Q: The target is an acyl dehydratase from Pseudomonadota, possibly a single domain of it.

Target sequence: MLNTEYLGHKSEPRTITVERGQVLLFAKAIGETNPIYLDEEAAKAAGHPNILAPPTFGACLKFLAPAETPTYEQLGLDYKGLLHAEEKIDYFLPIHVGQELTLLTEITDMYDKKGGALEFLLRETNVYNDAQALVQKVTTTTVMRRSV

Starting nanobody, numbered sequentially along the chain: QVQLQESGGGLVQAGGSLRLSCAASGRTSSIKAVGWFRQAPGKEREFVATINLEIGRAYYTDSVKGRFTISRDNAKNTVYLQMNSLKPDDTAVYYCAAAKSLGGYLDRESAYDYWGQGTQVTVSS

Co-folded model of the target and the binder:
Amino acid sequence: MLNTEYLGHKSEPRTITVERGQVLLFAKAIGETNPIYLDEEAAKAAGHPNILAPPTFGACLKFLAPAETPTYEQLGLDYKGLLHAEEKIDYFLPIHVGQELTLLTEITDMYDKKGGALEFLLRETNVYNDAQALVQKVTTTTVMRRSV
Amino acid sequence: QVQLQESGGGLVQAGGSLRLSCAASGRTSSIKAVGWFRQAPGKEREFVATINLEIGRAYYTDSVKGRFTISRDNAKNTVYLQMNSLKPDDTAVYYCAAAKSLGGYLDRESAYDYWGQGTQVTVSS
């Protein structure tokens, strides 16, 4: 049963440094060949502070800096009923090796459908750089079947 | 539509302190960041400090870090720049600026949609 008192809950901000090994491993894993994602001198020659993370690297951030958010039990959800999960990433500014990123996660919506049989959890993670600008916004939609 | 008004500038001796104010009026709920820029005679306007109003965190150019502090008073729709240990090189017209979006480089003028008229700060040796 959804616990809607958590609507609007914000995590504590958490900060990570973008590590060279993480970016290079990710770039290789996705088959990236553009030198700005692989070679520091190439990235600097193109006007970047360091090797760029490919745009989809933002998908790794939730594993690198997990949010302290309410548990599924606190939210009144049962993860065993998971039907669907999707992510949307809005890109604003590039990410590069050596950059500090700050992540803040908010529960933006909680609702049910089909007489309570389907439960929805929406979260937004805002990612800020060291100059406090928004670089990405990650929106997660999770759909769970309610257990009786 | 947002209007910005700086105040608190003046003449001060080196080593002294001043607090600048940036009062916002109009549709202030649209403002996501407030920055301070300065322009010395014969030089280009340069970034000083910014505050992300959504998370309350600030960023400073290296030459002022540790001496300047940006803060806000939401009740008064006002952002402050506390300037300590002032040096003659800090002499400039100081401008506040407001951004409607956090998705641009907040240490650049192009991120800012609204600008104040400026306030003179003069630091004597």

A: Every structure and binding outcome here is computed rather than measured.

Q: How would you describe the impact of G103Y with Y105F, both in the binder's CDR3, on binding?

A: Very negative, the predictions say. In the starting design, our template, G103 only grazes target F92, L93 and L134, while Y105 rests against target L93. The variant has no reliable pose. A tyrosine may not fit where glycine sat, but losing the hydroxyl at 105 could also matter.

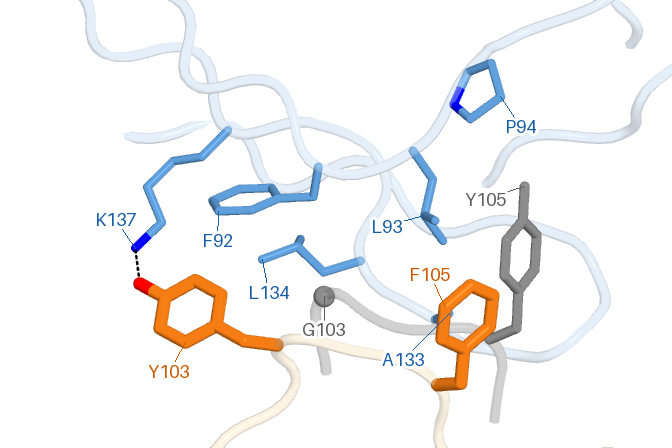
G103Y and Y105F near target F92, L93 and L134, with old side chains gray, new ones orange and target residues blue. These views use one predicted model apiece and draw its polar contacts as dashes; the text counts only contacts that most of the models share.

Q: What do N52S in CDR2 and L102F in CDR3 do to the strength of the complex?

A: They are predicted to weaken it greatly. N52 hydrogen-bonds to the backbone of target Q132, and binder L102 pairs backbone to backbone with target L134. Such bonds demand precise geometry, which a shorter serine or a bulkier ring could upset. No convincing pose emerges to show which is responsible.

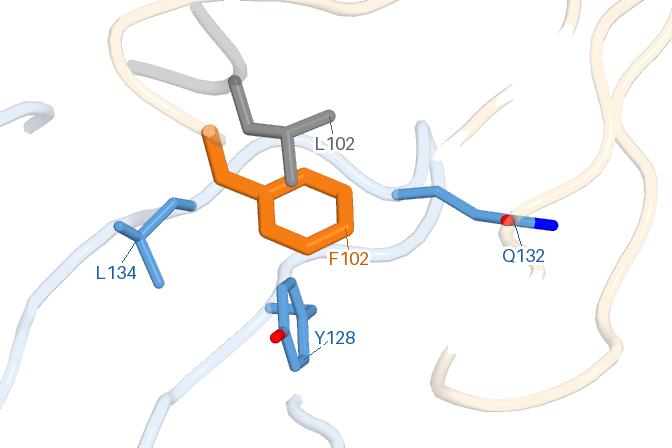
L102F beside target Y128, Q132 and L134.

Q: Any binding penalty from R57K in CDR2 with G103A?

A: None; it's a predicted bonus. K57 keeps arginine's hydrogen bond to target T102 and its packing on Q132, and adds a bond to T15. Alanine's methyl group settles against target F92, which glycine hardly reached. Binder E54 also gains a salt bridge with target K10, and binder I55 gains packing on target P13 and T102. Either swap could drive the gain, and both enter the template.

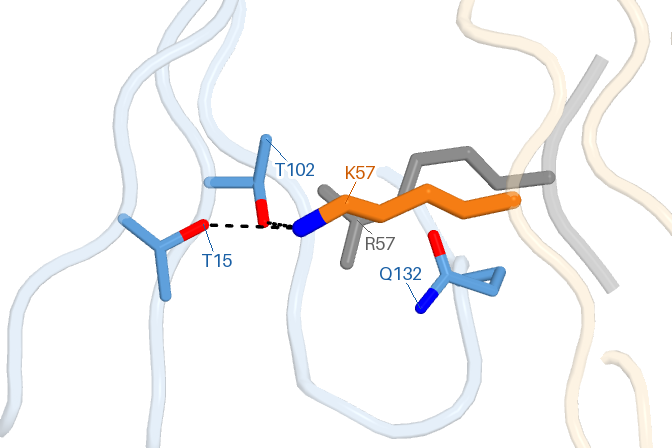
R57K with target T15, T102 and Q132.

Q: Would Y59F, in CDR2, leave the binder binding any differently from the template?

A: No, essentially no differently in the model. Both rings lie against target A131, so the hydroxyl seems dispensable. The template keeps Y59.

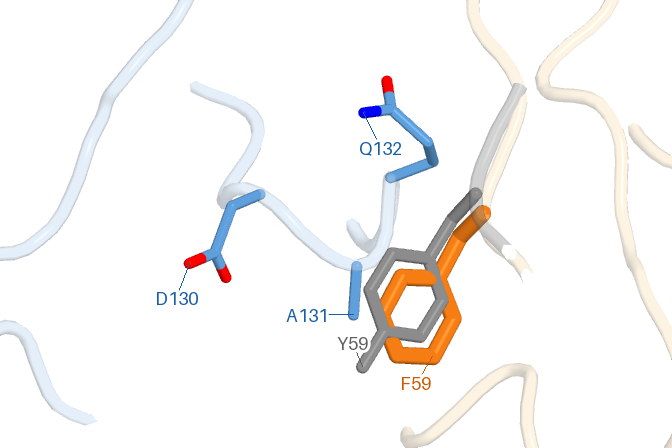
Y59F beside target D130, A131 and Q132.

Q: How would you describe the impact of L102F alone?

A: Negative, most likely. Binder L102 packs against target Y128 and makes the backbone bond to L134. Phenylalanine touches both residues but loses that bond, and binder A103 comes off target F92. The larger ring probably nudges the loop out of position.

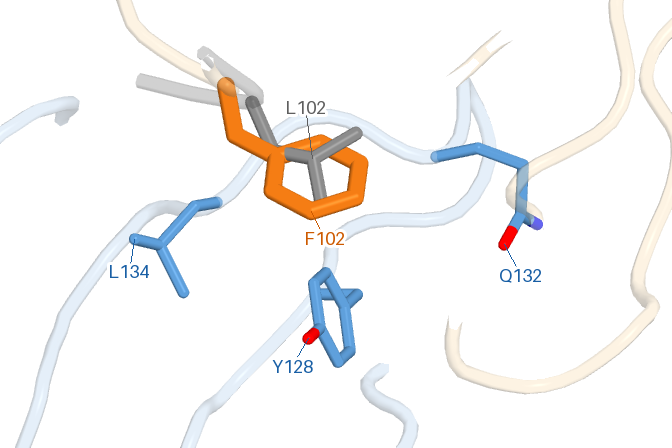
L102F with target Y128, Q132 and L134.

Q: What does G104S, in CDR3, do to the strength of the complex?

A: It is predicted to strengthen it, though the contacts don't explain why. Glycine brushes target L93, A133 and L134; serine brushes just L93 and A133. The salt bridge from binder E54 to target K10 disappears, as does the packing of binder I55 on target P13. Serine may steady the loop, being less flexible than glycine. S104 joins the template.

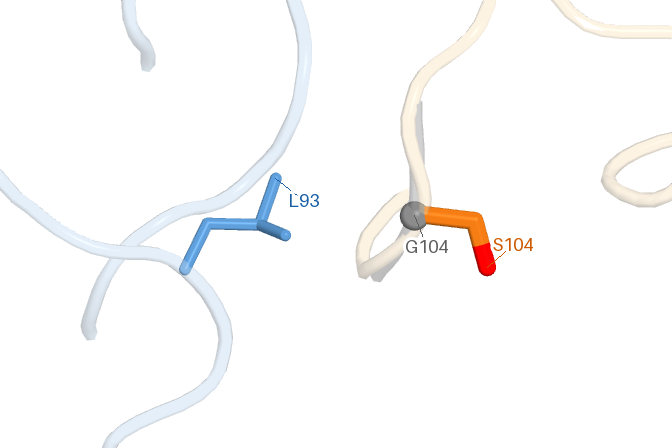
G104S near target L93.

Q: Any binding penalty from K57Y?

A: Yes, a large predicted penalty, with no dependable pose. Lysine's flexible chain runs along target Q132 and offers its amino group to T15 and T102. A rigid ring probably cannot follow that path.

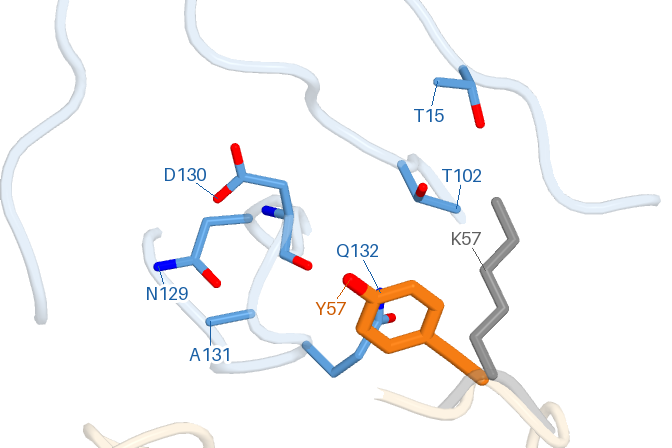
K57Y laid onto the earlier design's pose, with target T15, T102 and Q132.

Q: Would A103E with Y105L leave the binder binding any differently from the template?

A: Yes, more weakly, by prediction. Glutamate still meets target F92, but puts a charge beside a hydrophobic ring, and leucine only skims L93 and A133 where tyrosine packed on L93. Binder N52 loses its bond to target Q132, and binder L106 leaves target A133. The E54 salt bridge and the I55 contact with target P13 return, apparently without compensating.

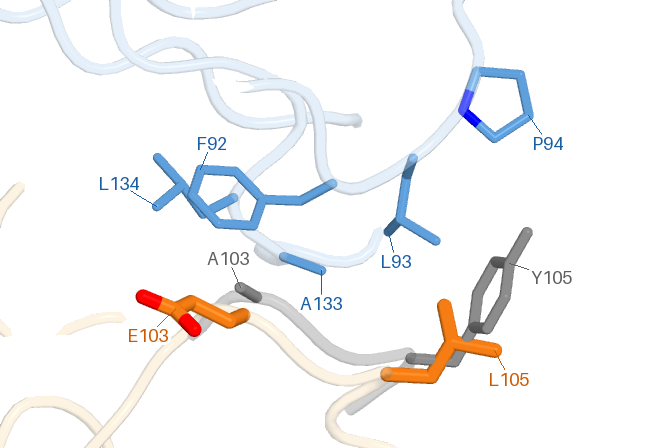
A103E and Y105L near target F92, L93 and A133.

Q: How would you describe the impact of A103L with Y105F?

A: Strongly negative, most likely. The template's A103 and Y105 sit against target F92 and L93, but the variant cannot be placed with confidence. Crowding at 103 is plausible, although Y105F also accompanied G103Y and cannot be cleared.

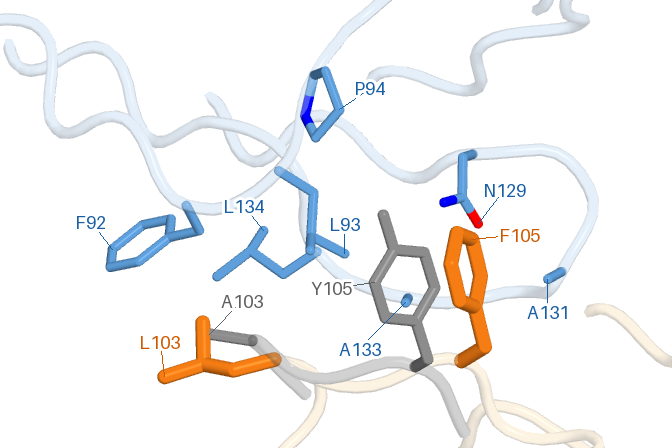
A103L and Y105F near target F92, L93 and L134.

Q: What do G56D in CDR2 and Y105R do to the strength of the complex?

A: They strengthen it in the model. Neither glycine nor aspartate at 56 holds a lasting target contact. Arginine packs against target L93 as tyrosine did, presumably through its hydrocarbon stretch. These contacts neither explain the gain nor assign it to one swap. Both go into the template.

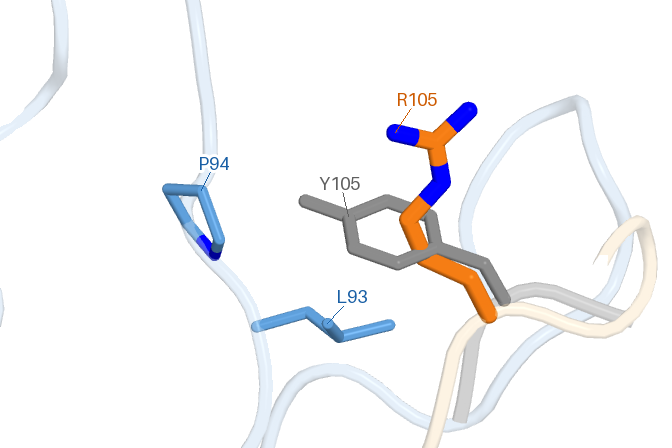
Y105R beside target L93 and P94.

Q: Any binding penalty from Y59V with S104R?

A: Yes, a heavy one is expected. Valine keeps the contact with target A131 and adds Q132, but lacks tyrosine's flat face. Arginine at 104 only grazes target A133, where serine also brushed L93. The missing ring or the added bulk and charge could be responsible.

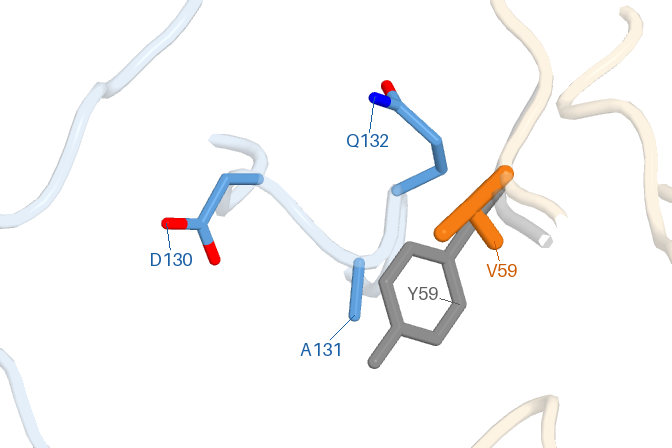
Y59V beside target D130, A131 and Q132.

Q: Would K57Q with L102I leave the binder binding any differently from the template?

A: Yes, far more weakly, according to the model. Glutamine loses lysine's hydrogen bonds to target T15 and T102, making only glancing contact with T102 and Q132. Isoleucine preserves the packing on target Y128 and the backbone bond to L134, and adds packing on L134. That points toward K57Q, without isolating it.

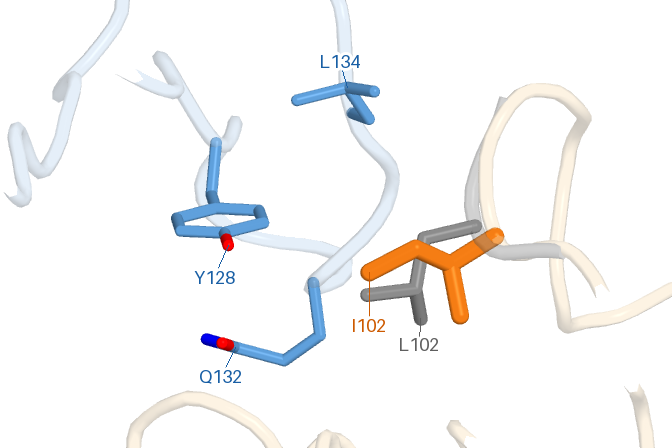
L102I with target Y128, Q132 and L134.

Q: How would you describe the impact of I55V in CDR2 with R105Y?

A: Negative, most likely. Valine keeps isoleucine's contacts with target T102, L104 and Y128 and adds P13, while tyrosine takes over from arginine against target L93. However, binder K57 loses its bond to target T15. The smaller valine may shift CDR2, or the return to tyrosine may undo an earlier gain.

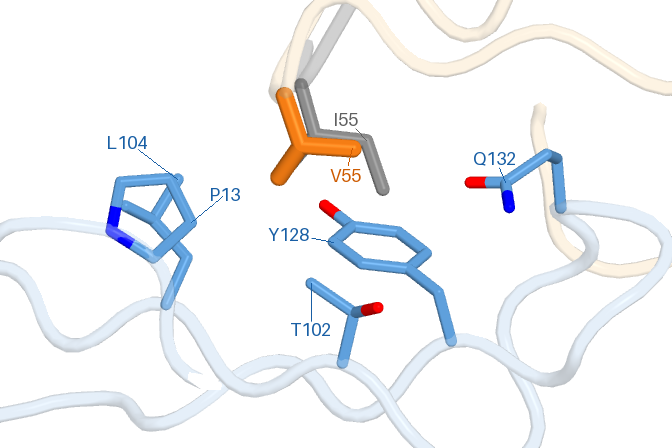
I55V among target P13, T102, L104 and Y128.

Q: What do K57Q and R105L do to the strength of the complex?

A: They are predicted to weaken it sharply. Here glutamine lies along target Q132 and hydrogen-bonds to it and to T102, but misses T15. Leucine keeps the contact with target L93, yet binder N52 loses its bond to Q132 and binder L106 leaves A133. Those same losses accompanied leucine at 105 before, so both swaps are suspect.

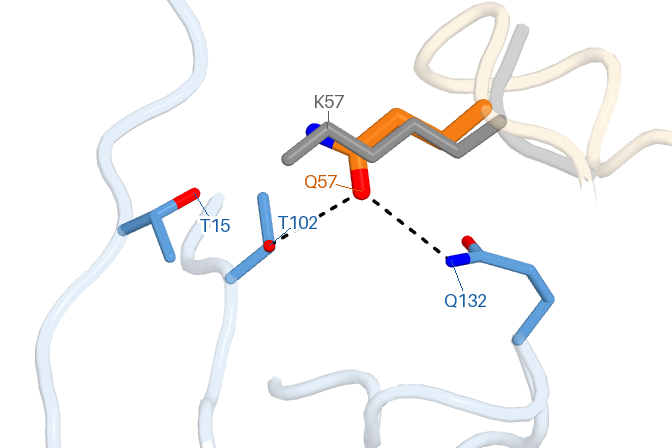
K57Q with target T15, T102 and Q132.

Q: Any binding penalty from R105M?

A: None is predicted, and no bonus either. Methionine lies against target L93 as arginine does, suggesting that a long, flexible chain serves here with or without a charge. The template keeps R105.

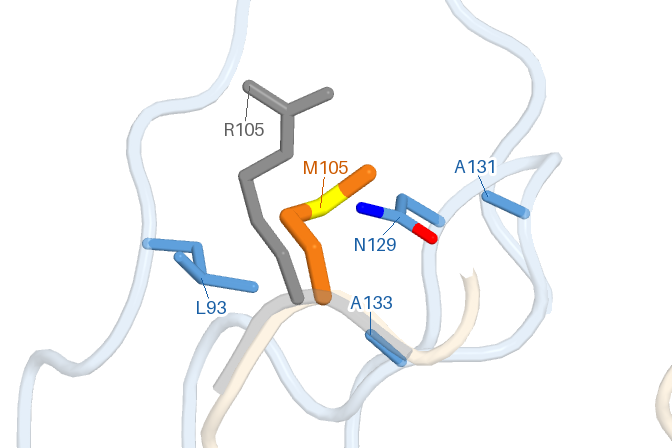
R105M near target L93, N129, A131 and A133.

Q: Would R105W with L106I, both in CDR3, leave the binder binding any differently from the template?

A: Yes, much more weakly, the model says. Tryptophan still packs against target L93. Binder L106 covers target Q132 and A133, whereas isoleucine reaches only Q132. Branching nearer the backbone may spoil that fit, and tryptophan's bulk may contribute.

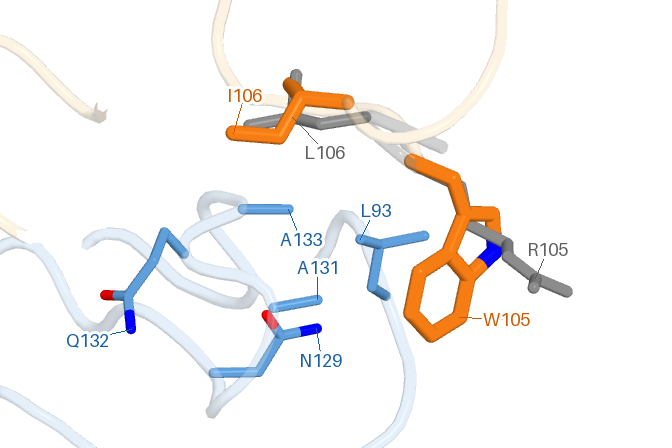
R105W and L106I near target L93, Q132 and A133.

Q: How would you describe the impact of Y59L?

A: Negative, most likely. Leucine still touches target A131, but in CDR3, R105 comes off target L93 and L106 off A133. Since phenylalanine is tolerated, a broad ring at 59 may help hold the neighboring loop in place.

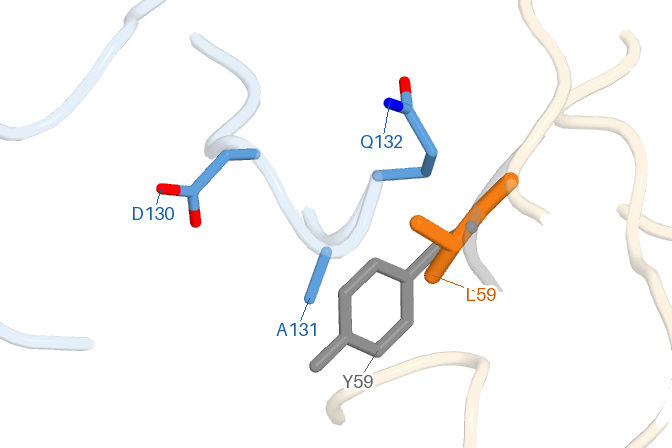
Y59L beside target D130, A131 and Q132.

Q: What do Y59H and S104I do to the strength of the complex?

A: They weaken it, by prediction. Histidine packs against target A131 like tyrosine, and isoleucine skims L93 and A133 like serine, so the contacts offer no explanation. A smaller, more polar ring or a bulkier residue at 104 could be the cause.

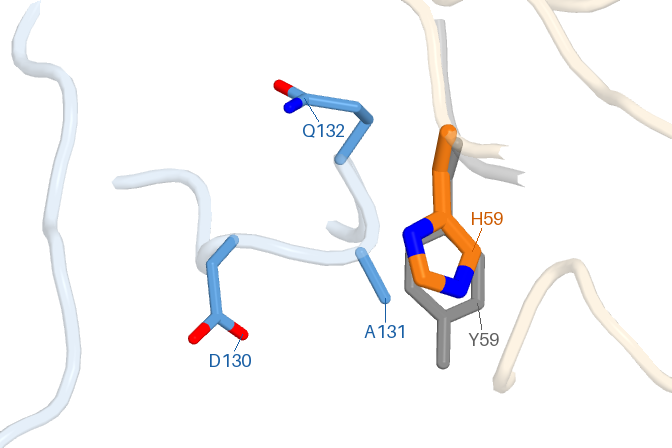
Y59H beside target D130, A131 and Q132.

Q: Which design comes out best overall?

A: The template carrying G56D, R57K, G103A, G104S and Y105R. It is predicted to bind far better than the starting design, with moderate confidence in the modelled interface.

Its sequence: QVQLQESGGGLVQAGGSLRLSCAASGRTSSIKAVGWFRQAPGKEREFVATINLEIDKAYYTDSVKGRFTISRDNAKNTVYLQMNSLKPDDTAVYYCAAAKSLASRLDRESAYDYWGQGTQVTVSS

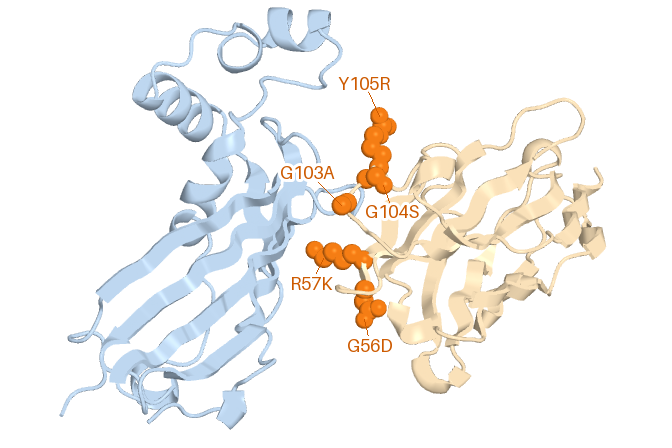
The final complex, with the target pale blue, the binder pale orange and side chains that differ from the start as orange spheres.

Q: What does this target want from a binder?

A: The predictions favor CDR2 and CDR3 gripping the target's stretch from Y128 to L134, with hydrogen bonds to its backbone from binder N52 at Q132 and binder L102 at L134. In CDR2, they favor isoleucine at 55 against target T102, L104 and Y128, lysine at 57 reaching target T15 and T102, and tyrosine or phenylalanine at 59 over target A131.

In CDR3, they favor leucine at 102 against target Y128, alanine at 103 against F92, serine at 104, arginine or methionine at 105 along L93, and leucine at 106 over Q132 and A133. D56 comes with the best design, but its own contribution is unknown.

They argue against phenylalanine at 102, tyrosine at 57 and leucine at 59. Glutamine at 57, larger residues at 103 or 104, and leucine, phenylalanine or tryptophan at 105 also look unfavorable, though that evidence comes only from paired swaps.